# Substitutions in a minibinder against a lipoyl-binding domain protein

A tyrosine on one strand of the target offers a binder both an aromatic face to lean against and a hydroxyl for hydrogen bonding. It lies among largely hydrophobic side chains in a lipoyl-binding domain-containing protein from a candidate division KSB1 bacterium. Every structure and binding effect described here is computed rather than measured.

Target sequence: MTLSVTIGEHSFSIKNINLAEHTADVNGAPVRFDFKHIHGELYSLLVNDRSYSVQINSADGADEIRLGPHIFNAVVEDAQSLALRRLKTQAQPANSEVIIKAPMPGLITRILTAPGKTVRAGQALIVIEAMKMENELKAPSDGVIAEVLAEAQSPVDKGAVLIKIKSA

Starting binder, 68 residues: SSDPEITIEVPEDAGSPAEQFLEALRRLLARARRAGLSREERILALMLLYELFMEDPEFREAIERMRN

The two are predicted to dock like this:
């Protein structure tokens, strides 16, 4: 198992975590650790002559994590959602609204979404018929539909604004 | 089969160093669950990440100020 975290210029890396041998590579340096389940929800870790305890209580799809005097609540988010959020932040730092335009002239045949609906990146939003072919226009990022300016069975020109999405 | 690889990038505008640490923990736990890590593997990864943050003076000071 490999874990990498980057925050600005700070980089944190844990590689080759081996529970059976109690070893890992921590920021490029091999370490040995002692990891134990104590009882119930309580665990301990001994590494680099330091001892840590953690208690994790899981309820309603969230984890409450007690690390010494700190209590944290975790929300589940997958690797793809994190990557898309990072790209969205870099690509649209000042504007959280995404505009979907017609890539070519054609006929809008179907509208697959509505104002207020949550959409994910890659989700089909509108079908346009052009050159006897159906083309799906997809959400470029996660978000919520703010406006639908397109009408089904209506012709549109290249560059026509069809949908506005508020990034999540 | 293949070992899970979890890569987390926390933007600098996520807030103070303490808020950045909390965001990293949240993303770690979310990714680890989706990657199919066992409960013990998730806990170990979290504790090792905490150790790494505590070795960085900037993050250590921020996290210790949260302890009251």
């Amino acid at each position: 198992m490999t874990l990498s975290v980057t925050i600005g210029e700070h980089s944190f890396s844990i590689k080759n975590i081996n529970l059976a041998e109690h070893t890992a590579d921590v920021n490029g340096a091999p370490v040995r650790f002692d990891f134990k389940h104590i009882h119930g929800e309580l665990y301990s870790l001994l590494v680099n002559d330091r001892s840590y305890s953690v208690q994790i209580n899981s309820a309603d799809g969230a984890d409450e994590i007690r690390l010494g005097p700190h209590i944290f609540n975790a929300v589940v988010e997958d690797a793809q959602s994190l990557a898309l959020r990072r790209l969205k932040t870099q690509a649209q730092p000042a504007n959280s609204e995404v505009i979907i335009k017609a890539p070519m002239p054609g006929l809008i045949t179907r509208i697959l979404t509505a104002p207020g609906k949550t959409v994910r990146a890659g989700q089909a939003l509108i079908v346009i018929e052009a050159m006897k072919m159906e083309n799906e226009l997809k959400a470029p990022s996660d978000g919520v539909i703010a406006e639908v300016l397109a009408e089904a069975q209506s012709p549109v020109d290249k560059g026509a604004v069809l949908i506005k999405i508020k990034s999540a | 089969s293949s070992d899970p690889e979890i890569t987390i990038e926390v933007p600098e505008d996520a807030g103070s160093p303490a808020e950045q640490f909390l965001e990293a923990l949240r993303r770690l736990l979310a990714r680890a669950r989706r990657a199919g890590l066992s409960r013990e593997e998730r806990i170990l990864a979290l504790m090792l990440l905490y150790e790494l943050f505590m070795e960085d003076p900037e993050f250590r000071e921020a996290i210790e100020r949260m302890r009251n």

The binder's single strand pairs with the target's backbone at Thr2, Ser4 and Thr6. Helix 1 covers target Ile65 and Phe72, helix 2 crosses a broad nonpolar surface reaching that tyrosine, target Tyr52, and helix 3 meets target His10 and His70.

Each trial alters the incumbent, the best design so far, and is compared with it. Target residues are always labelled as such; all others belong to the binder.

## Trial 1: leucine 25 to aspartate, leucine 29 to isoleucine

This pair scores far below the starting design. In helix 1, Leu25 rests against target Phe72 and Leu29 against target Ile65, but the variant cannot be placed reliably. Burying aspartate's charge is a plausible cost, although isoleucine, which branches close to the backbone, may also strain the helix.

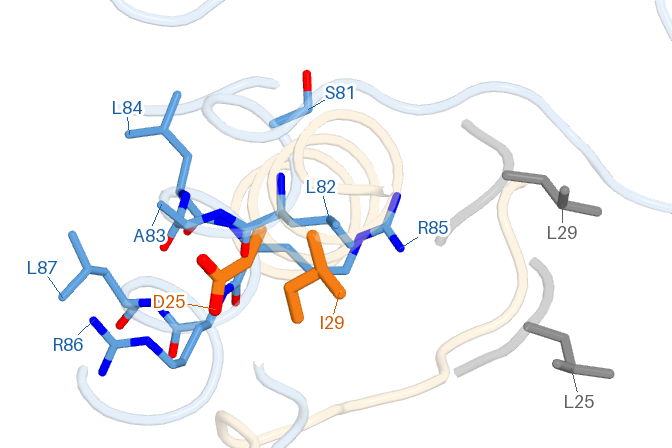
Aspartate 25 and isoleucine 29 overlaid on the earlier pose, with old side chains gray, new ones orange and target Ser81 to Leu87 blue. Each close-up shows one of several predicted models, with close polar atoms joined by dashes; the discussion ignores those that don't recur across predictions.

## Trial 2: glutamate 9 to arginine, tyrosine 50 to tryptophan

These substitutions are predicted to improve binding, and both enter the incumbent. Strand position 9 only grazes target Thr6 with either side chain. In helix 2, Trp50 keeps tyrosine's contacts with target Tyr52 and Leu67, while Met47 gains target Tyr43, Met54 gains target Tyr52 and Leu46 loses target Ile65. The larger ring may seat the helix better, though its effect is not isolated.

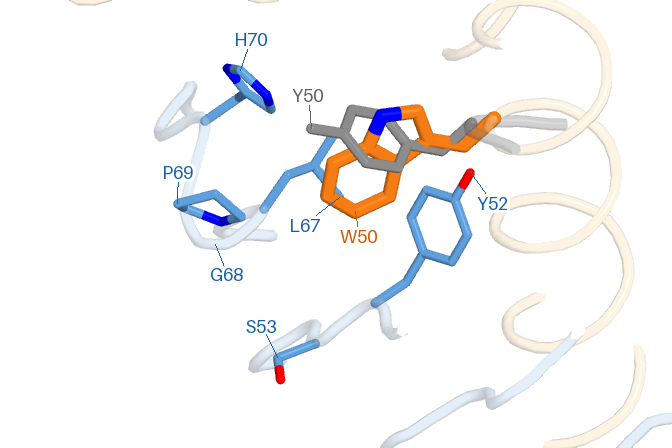
Tyrosine 50 to tryptophan, with target Tyr52, Leu67 and His70.

## Trial 3: valine 10 to threonine, arginine 33 to phenylalanine, phenylalanine 53 to tyrosine

Binding is predicted to be severely impaired, and no dependable complex emerges. Val10 in the strand and Phe53 in helix 2 both meet target Ile7, so the new hydroxyls may be stranded in nonpolar surroundings. In helix 1, phenylalanine cannot reproduce the salt bridge from Arg33 to target Asp63.

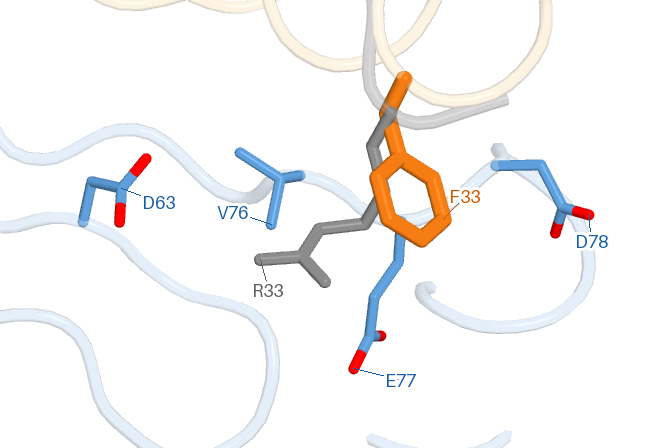
Arginine 33 to phenylalanine, with target Asp63, Val76 and Asp78.

## Trial 4: glutamate 12 to phenylalanine, alanine 45 to valine

The variant scores below the incumbent. Loop residue 12 touches target Gly8 either way, so the ring finds no new partner. In helix 2, Ala45 skims target Leu3, and valine adds only glancing contacts. Met47 loses target Tyr43 and Ser44, hinting that extra bulk shifts the helix.

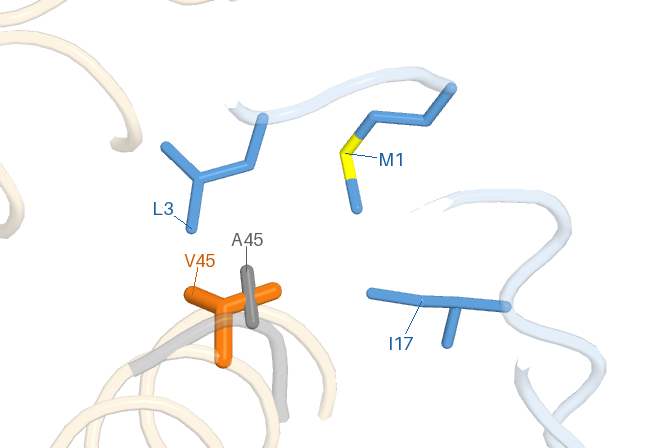
Alanine 45 to valine, with target Met1, Leu3 and Ile17.

## Trial 5: glutamate 12 to glutamine, leucine 48 to methionine, glutamate 64 to leucine

Together these are predicted to be harmful. Leu48 in helix 2 nestles among target Ile14, Ile17, Phe33 and Leu45; methionine reaches target Val26 but gives up target Ile17 and Leu45. Branched leucine may fill this hollow better. Gln12 stays against target Gly8, and position 64 in helix 3 has no lasting partner in either design.

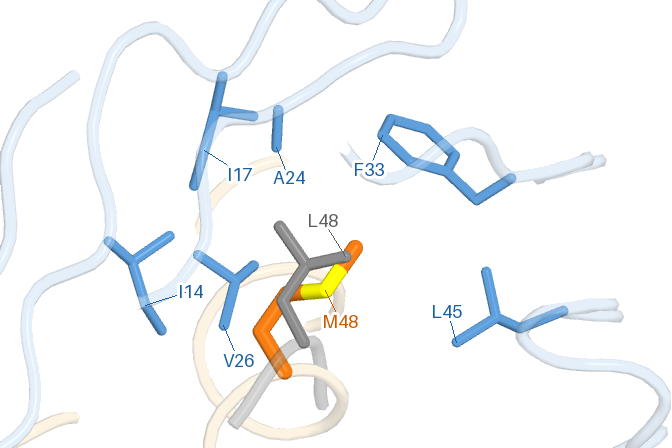
Leucine 48 to methionine, with target Ile14, Ile17, Val26, Phe33 and Leu45.

## Trial 6: isoleucine 43 to tryptophan, glutamate 64 to serine

The design scores far below the incumbent, and its placement is uncertain. Ile43 in helix 2 fits between target Phe35, Tyr43 and Ile56, where tryptophan may be too large. Glu64 makes no steady contact, although serine could weaken helix 3.

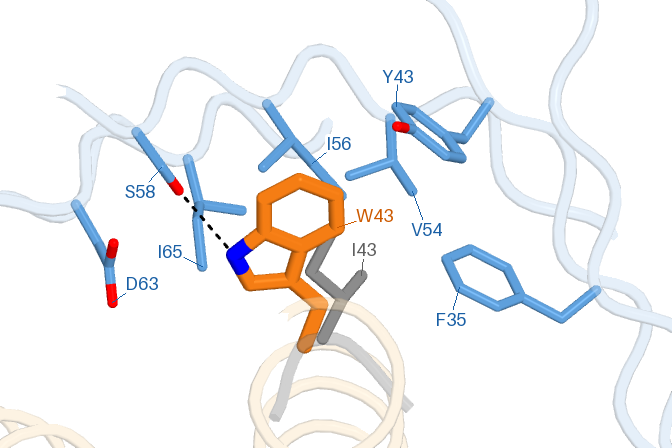
Isoleucine 43 to tryptophan, with target Phe35, Tyr43 and Ile56.

## Trial 7: proline 4 to histidine, leucine 25 to tyrosine, isoleucine 43 to tyrosine

This combination is predicted to impair binding. His4 preserves the backbone hydrogen bond to target Thr2, while residue 25 moves from target Phe72 to Ile65. The binder's new Tyr43 hydrogen-bonds to target Glu41 but loses target Phe35. The added polar bond apparently does not repay the disturbed packing.

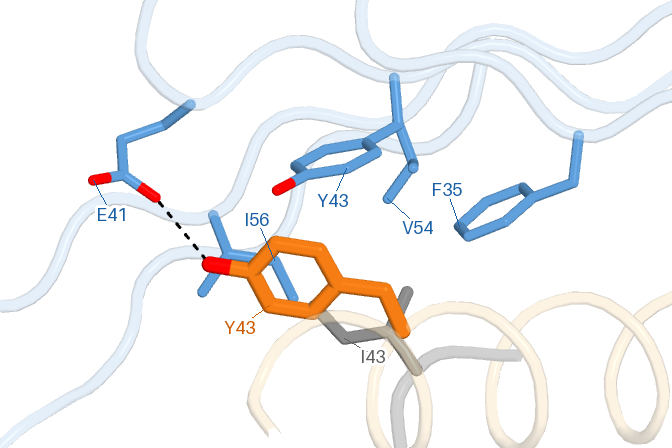
Isoleucine 43 to tyrosine, with target Phe35, Glu41, Tyr43 and Ile56.

## Trial 8: isoleucine 6 to leucine, arginine 33 to glutamate, glutamate 51 to lysine

The predicted harm is large, with no trustworthy bound arrangement. Arg33 pairs with target Asp63, and Glu51 in helix 2 with target Arg50, so reversing their charges probably turns attraction into repulsion. Ile6 lies against target Leu3, and leucine generally favors a strand less than isoleucine does.

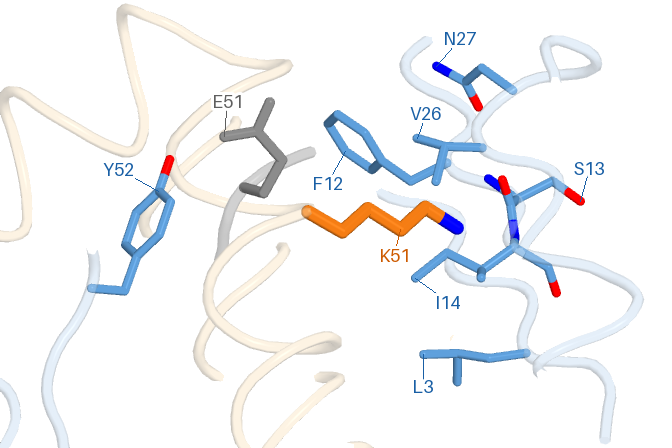
Glutamate 51 to lysine, overlaid on the earlier pose, with target Phe12, Ile14, Val26 and Tyr52.

## Trial 9: glutamate 23 to alanine, arginine 42 to leucine, leucine 48 to glycine

These changes score far below the incumbent and leave the complex unresolved. Neither Glu23 in helix 1 nor Arg42 in helix 2 steadily engages the target. The likelier cause is glycine, which removes the side chain filling the hollow beside target Ile14 and Leu45 and tends to loosen helices.

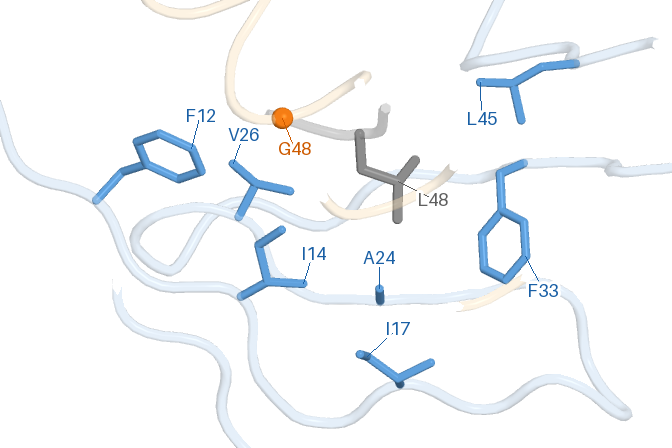
Leucine 48 to glycine, with target Ile14, Ile17, Phe33 and Leu45.

## Trial 10: glutamate 12 to proline, leucine 22 to glutamate, aspartate 56 to valine

Binding is predicted to improve greatly, and all three substitutions are carried forward. In helix 1, Glu22 retains leucine's contact with target Phe72 and adds a hydrogen bond to the backbone of target Asn73. Loop residue 56 exchanges a hydrogen bond to target His10 for packing against target His10 and Phe12.

Pro12 remains beside target Gly8, to which Val10 now makes a backbone hydrogen bond while losing target Ile7. Longer strand pairing, a new polar anchor and more buried nonpolar surface could each contribute.

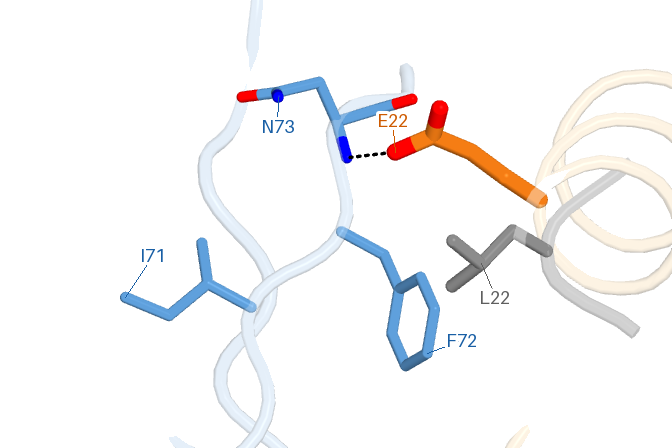
Leucine 22 to glutamate, with target Ile71, Phe72 and Asn73.

## Trial 11: aspartate 13 to glutamate, leucine 37 to valine, arginine 67 to proline

These loop substitutions score above the incumbent, and the variant replaces it. Residue 13 still has no steady partner, Val37 keeps target Met1, and Pro67 gives up arginine's contacts with target Pro69 and His70. None of this explains the gain. It may be indirect, since Arg39 now hydrogen-bonds to target Ser58 and Glu41 to the backbone of target Met1.

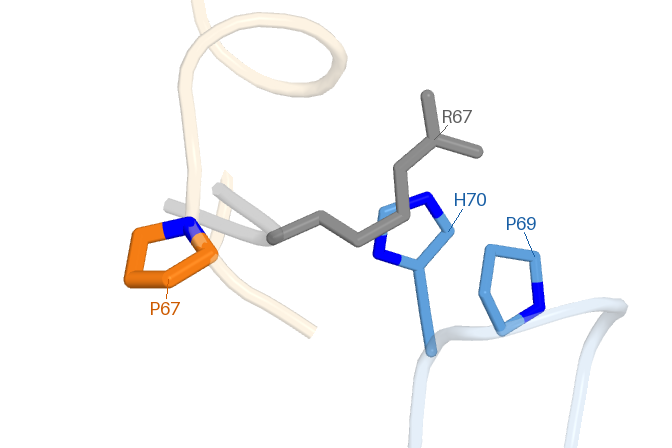
Arginine 67 to proline, with target Pro69 and His70.

## Trial 12: methionine 47 to phenylalanine, tryptophan 50 to glycine, phenylalanine 59 to valine

The set is predicted to be very harmful. Trp50 spans target Tyr52, Leu67, His70 and Phe72, and Phe59 in helix 3 covers target Ile7 and His10; their smaller replacements hold none of these. Phe47 stays engaged, reaching target Leu67 but leaving target Tyr52, among others. The vacated aromatic space probably accounts for much of the loss.

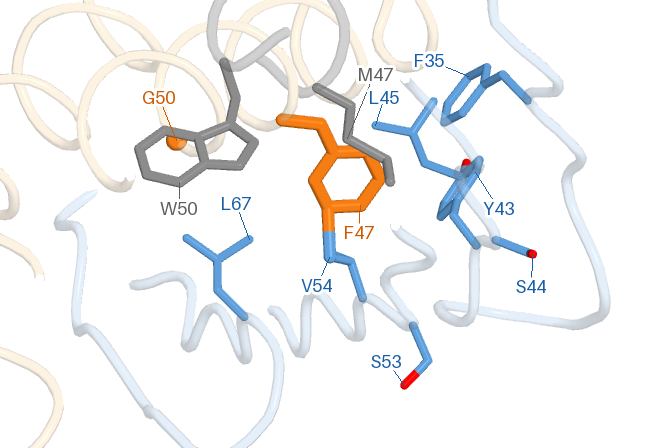
Methionine 47 to phenylalanine and tryptophan 50 to glycine, with target Phe35, Leu45, Val54 and Leu67.

## Trial 13: leucine 28 to methionine, arginine 39 to tyrosine, methionine 47 to histidine

This variant scores far below the incumbent and has no reliable binding geometry. Met47 sits amid target Phe35, Leu45 and Val54, probably a poor setting for polar histidine. The other substitutions put at risk the hydrogen bond from Arg39 to target Ser58 and the fit of Leu28, in helix 1, against target Met1 and Leu3.

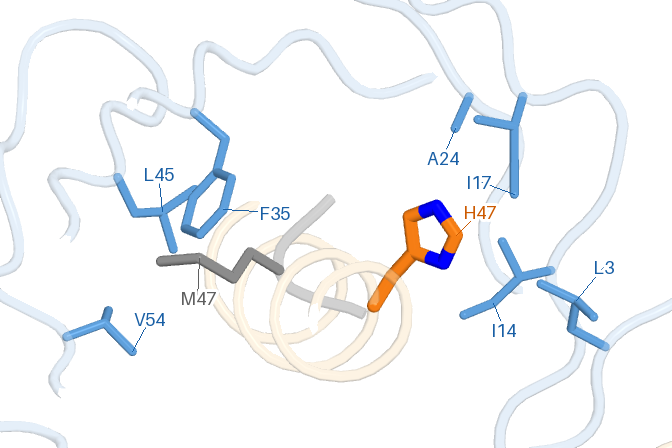
Methionine 47 to histidine, with target Phe35, Leu45 and Val54.

## Trial 14: phenylalanine 21 to tyrosine, alanine 45 to lysine, glutamate 55 to aspartate

A large impairment of binding is predicted. Tyr21 in helix 1 loses phenylalanine's hold on target Leu67 and Phe72. Lys45 brings a charge against target Met1 and Ile17, which alanine only brushes. In helix 2, Asp55 loses glutamate's salt bridge to target Arg50, presumably because it is one carbon shorter. Any of these could be costly.

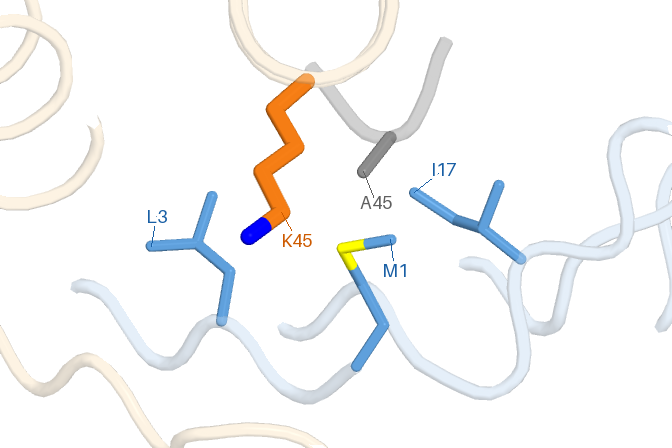
Alanine 45 to lysine, with target Met1, Leu3 and Ile17.

## Trial 15: alanine 24 to arginine, leucine 46 to methionine

The pair scores far below the incumbent, without a convincing bound structure. Ala24 in helix 1 lies against target Ile7, likely leaving little room for a long, charged side chain. Leu46 in helix 2 only skirts target Val54, Ile56, Ile65 and Leu67, so methionine seems the milder change.

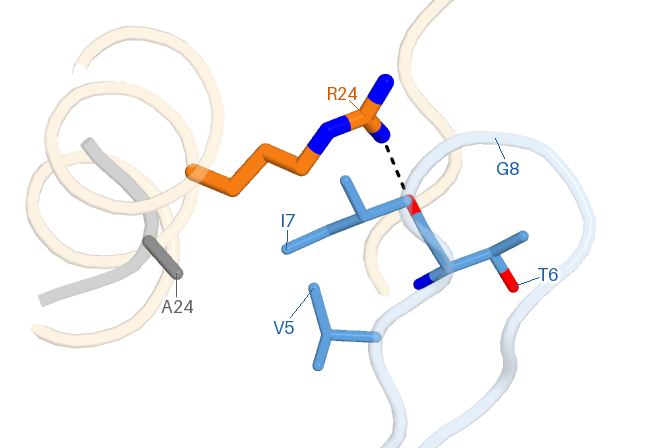
Alanine 24 to arginine, with target Val5 to Gly8.

## Trial 16: methionine 47 to phenylalanine, glutamate 51 to arginine, arginine 60 to threonine

These substitutions are predicted to impair binding sharply. Phe47 keeps most of methionine's neighbors, and position 60 in helix 3 has no steady contact either way. Arg51, however, forfeits glutamate's salt bridge to target Arg50 and hydrogen bond to target Asn48, and the Glu55 salt bridge also disappears. Together with trial 8, this suggests that a positive charge is unwelcome here.

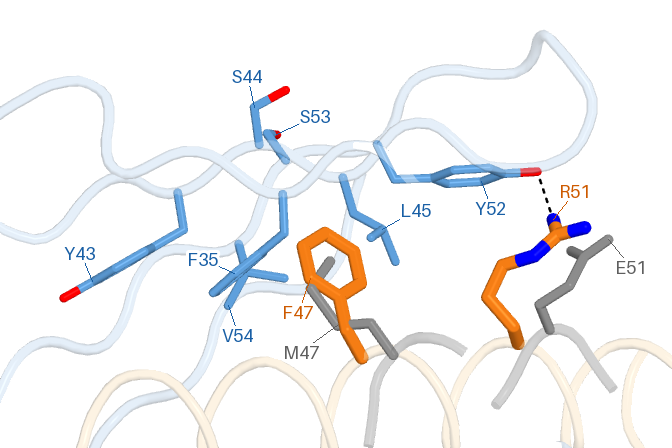
Methionine 47 to phenylalanine and glutamate 51 to arginine, with target Phe35, Leu45 and Tyr52.

## Trial 17: valine 10 to glutamine, glutamine 20 to asparagine, glutamate 40 to methionine

The result scores far below the incumbent and cannot be positioned with confidence. Val10 bonds through its backbone to target Thr6 and Gly8, and valine's preference for strands may support that pairing. In helix 1, asparagine may fall short of target Ile7, which Gln20 touches. Glu40 in helix 2 makes only marginal contacts.

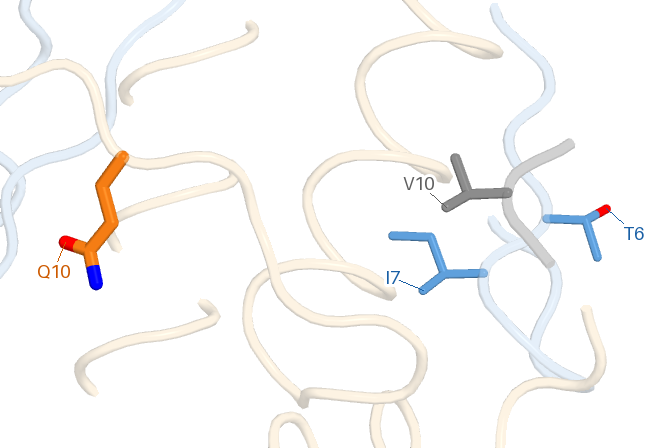
Valine 10 to glutamine, overlaid on the earlier pose, with target Thr6 and Ile7.

## Trial 18: proline 4 to valine, isoleucine 8 to valine, tryptophan 50 to tyrosine

The changes are predicted to be harmful. Both valines preserve the backbone pairing; Val4 adds target Met1, and Val8 still meets target Val5. Tyr50 keeps target Tyr52 and Leu67 but no longer reaches target His70 and Phe72. A preference for the larger ring would agree with trial 2, though neither trial isolates it.

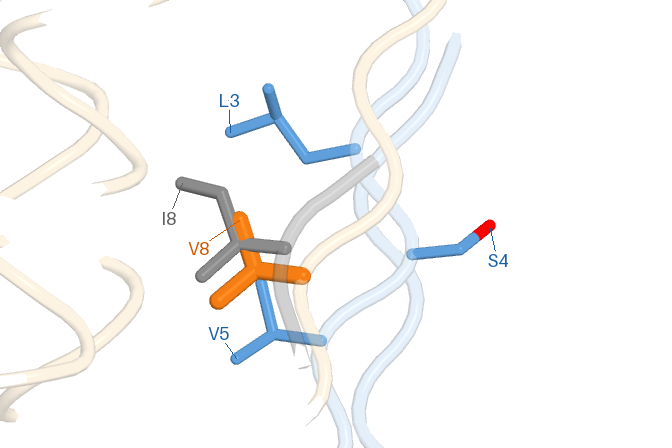
Isoleucine 8 to valine, with target Leu3, Ser4 and Val5.

## Trial 19: proline 12 to glutamate, methionine 47 to leucine, leucine 49 to isoleucine

This set is predicted to be harmless, scoring about level with the incumbent, which stays. Leu47 covers less surface but retains target Phe35, Leu45 and Val54. Nearby, Ile49 keeps target Val5 and Phe12 and adds target Leu3 and Ile14, perhaps compensating. Restoring Glu12 loosens the contact with target Gly8, and the level outcome suggests that proline is not essential to the gain in trial 10.

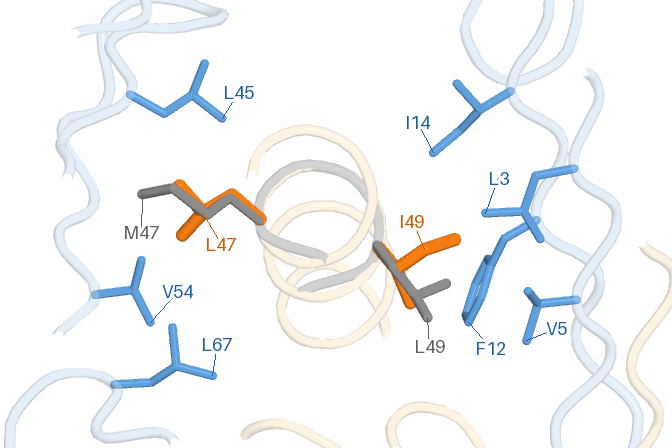
Methionine 47 to leucine and leucine 49 to isoleucine, with target Val5, Phe12, Leu45 and Val54.

## The final design and what the target favors

The best design is the incumbent from trial 11, which scores far above the start and has a confidently predicted interface. It carries Arg9 and Trp50 from trial 2, Pro12, Glu22 and Val56 from trial 10, and Glu13, Val37 and Pro67 from trial 11.

Final sequence: SSDPEITIRVPPEAGSPAEQFEEALRRLLARARRAGVSREERILALMLLWELFMEVPEFREAIERMPN

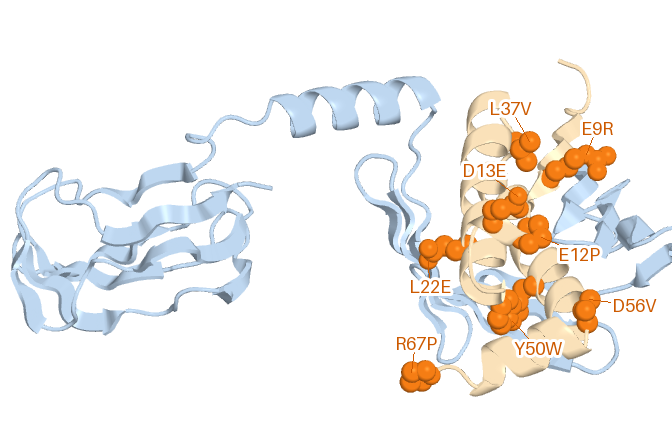
The final complex, with the target pale blue, the binder pale orange and side chains that differ from the start as orange spheres.

Because every trial combines substitutions, preferences at single positions are inferences. The predictions favor a strand paired with target Thr2 through Gly8, bearing nonpolar, branched residues at 6, 8 and 10. Helix 2 supplies the hydrophobic center, with isoleucine at 43, methionine or leucine at 47, leucine at 48 and tryptophan at 50. Phe21, Leu25, Val56 and Phe59 extend that surface.

Around the rim, the predictions favor glutamates at 51 and 55 facing target Arg50, and one at 22 reaching the backbone of target Asn73. They disfavor positive charge at 51, bulk in place of the alanines at 24 and 45, large rings at 43, polar groups at the nonpolar contacts, and glycine where a large side chain fills the interface.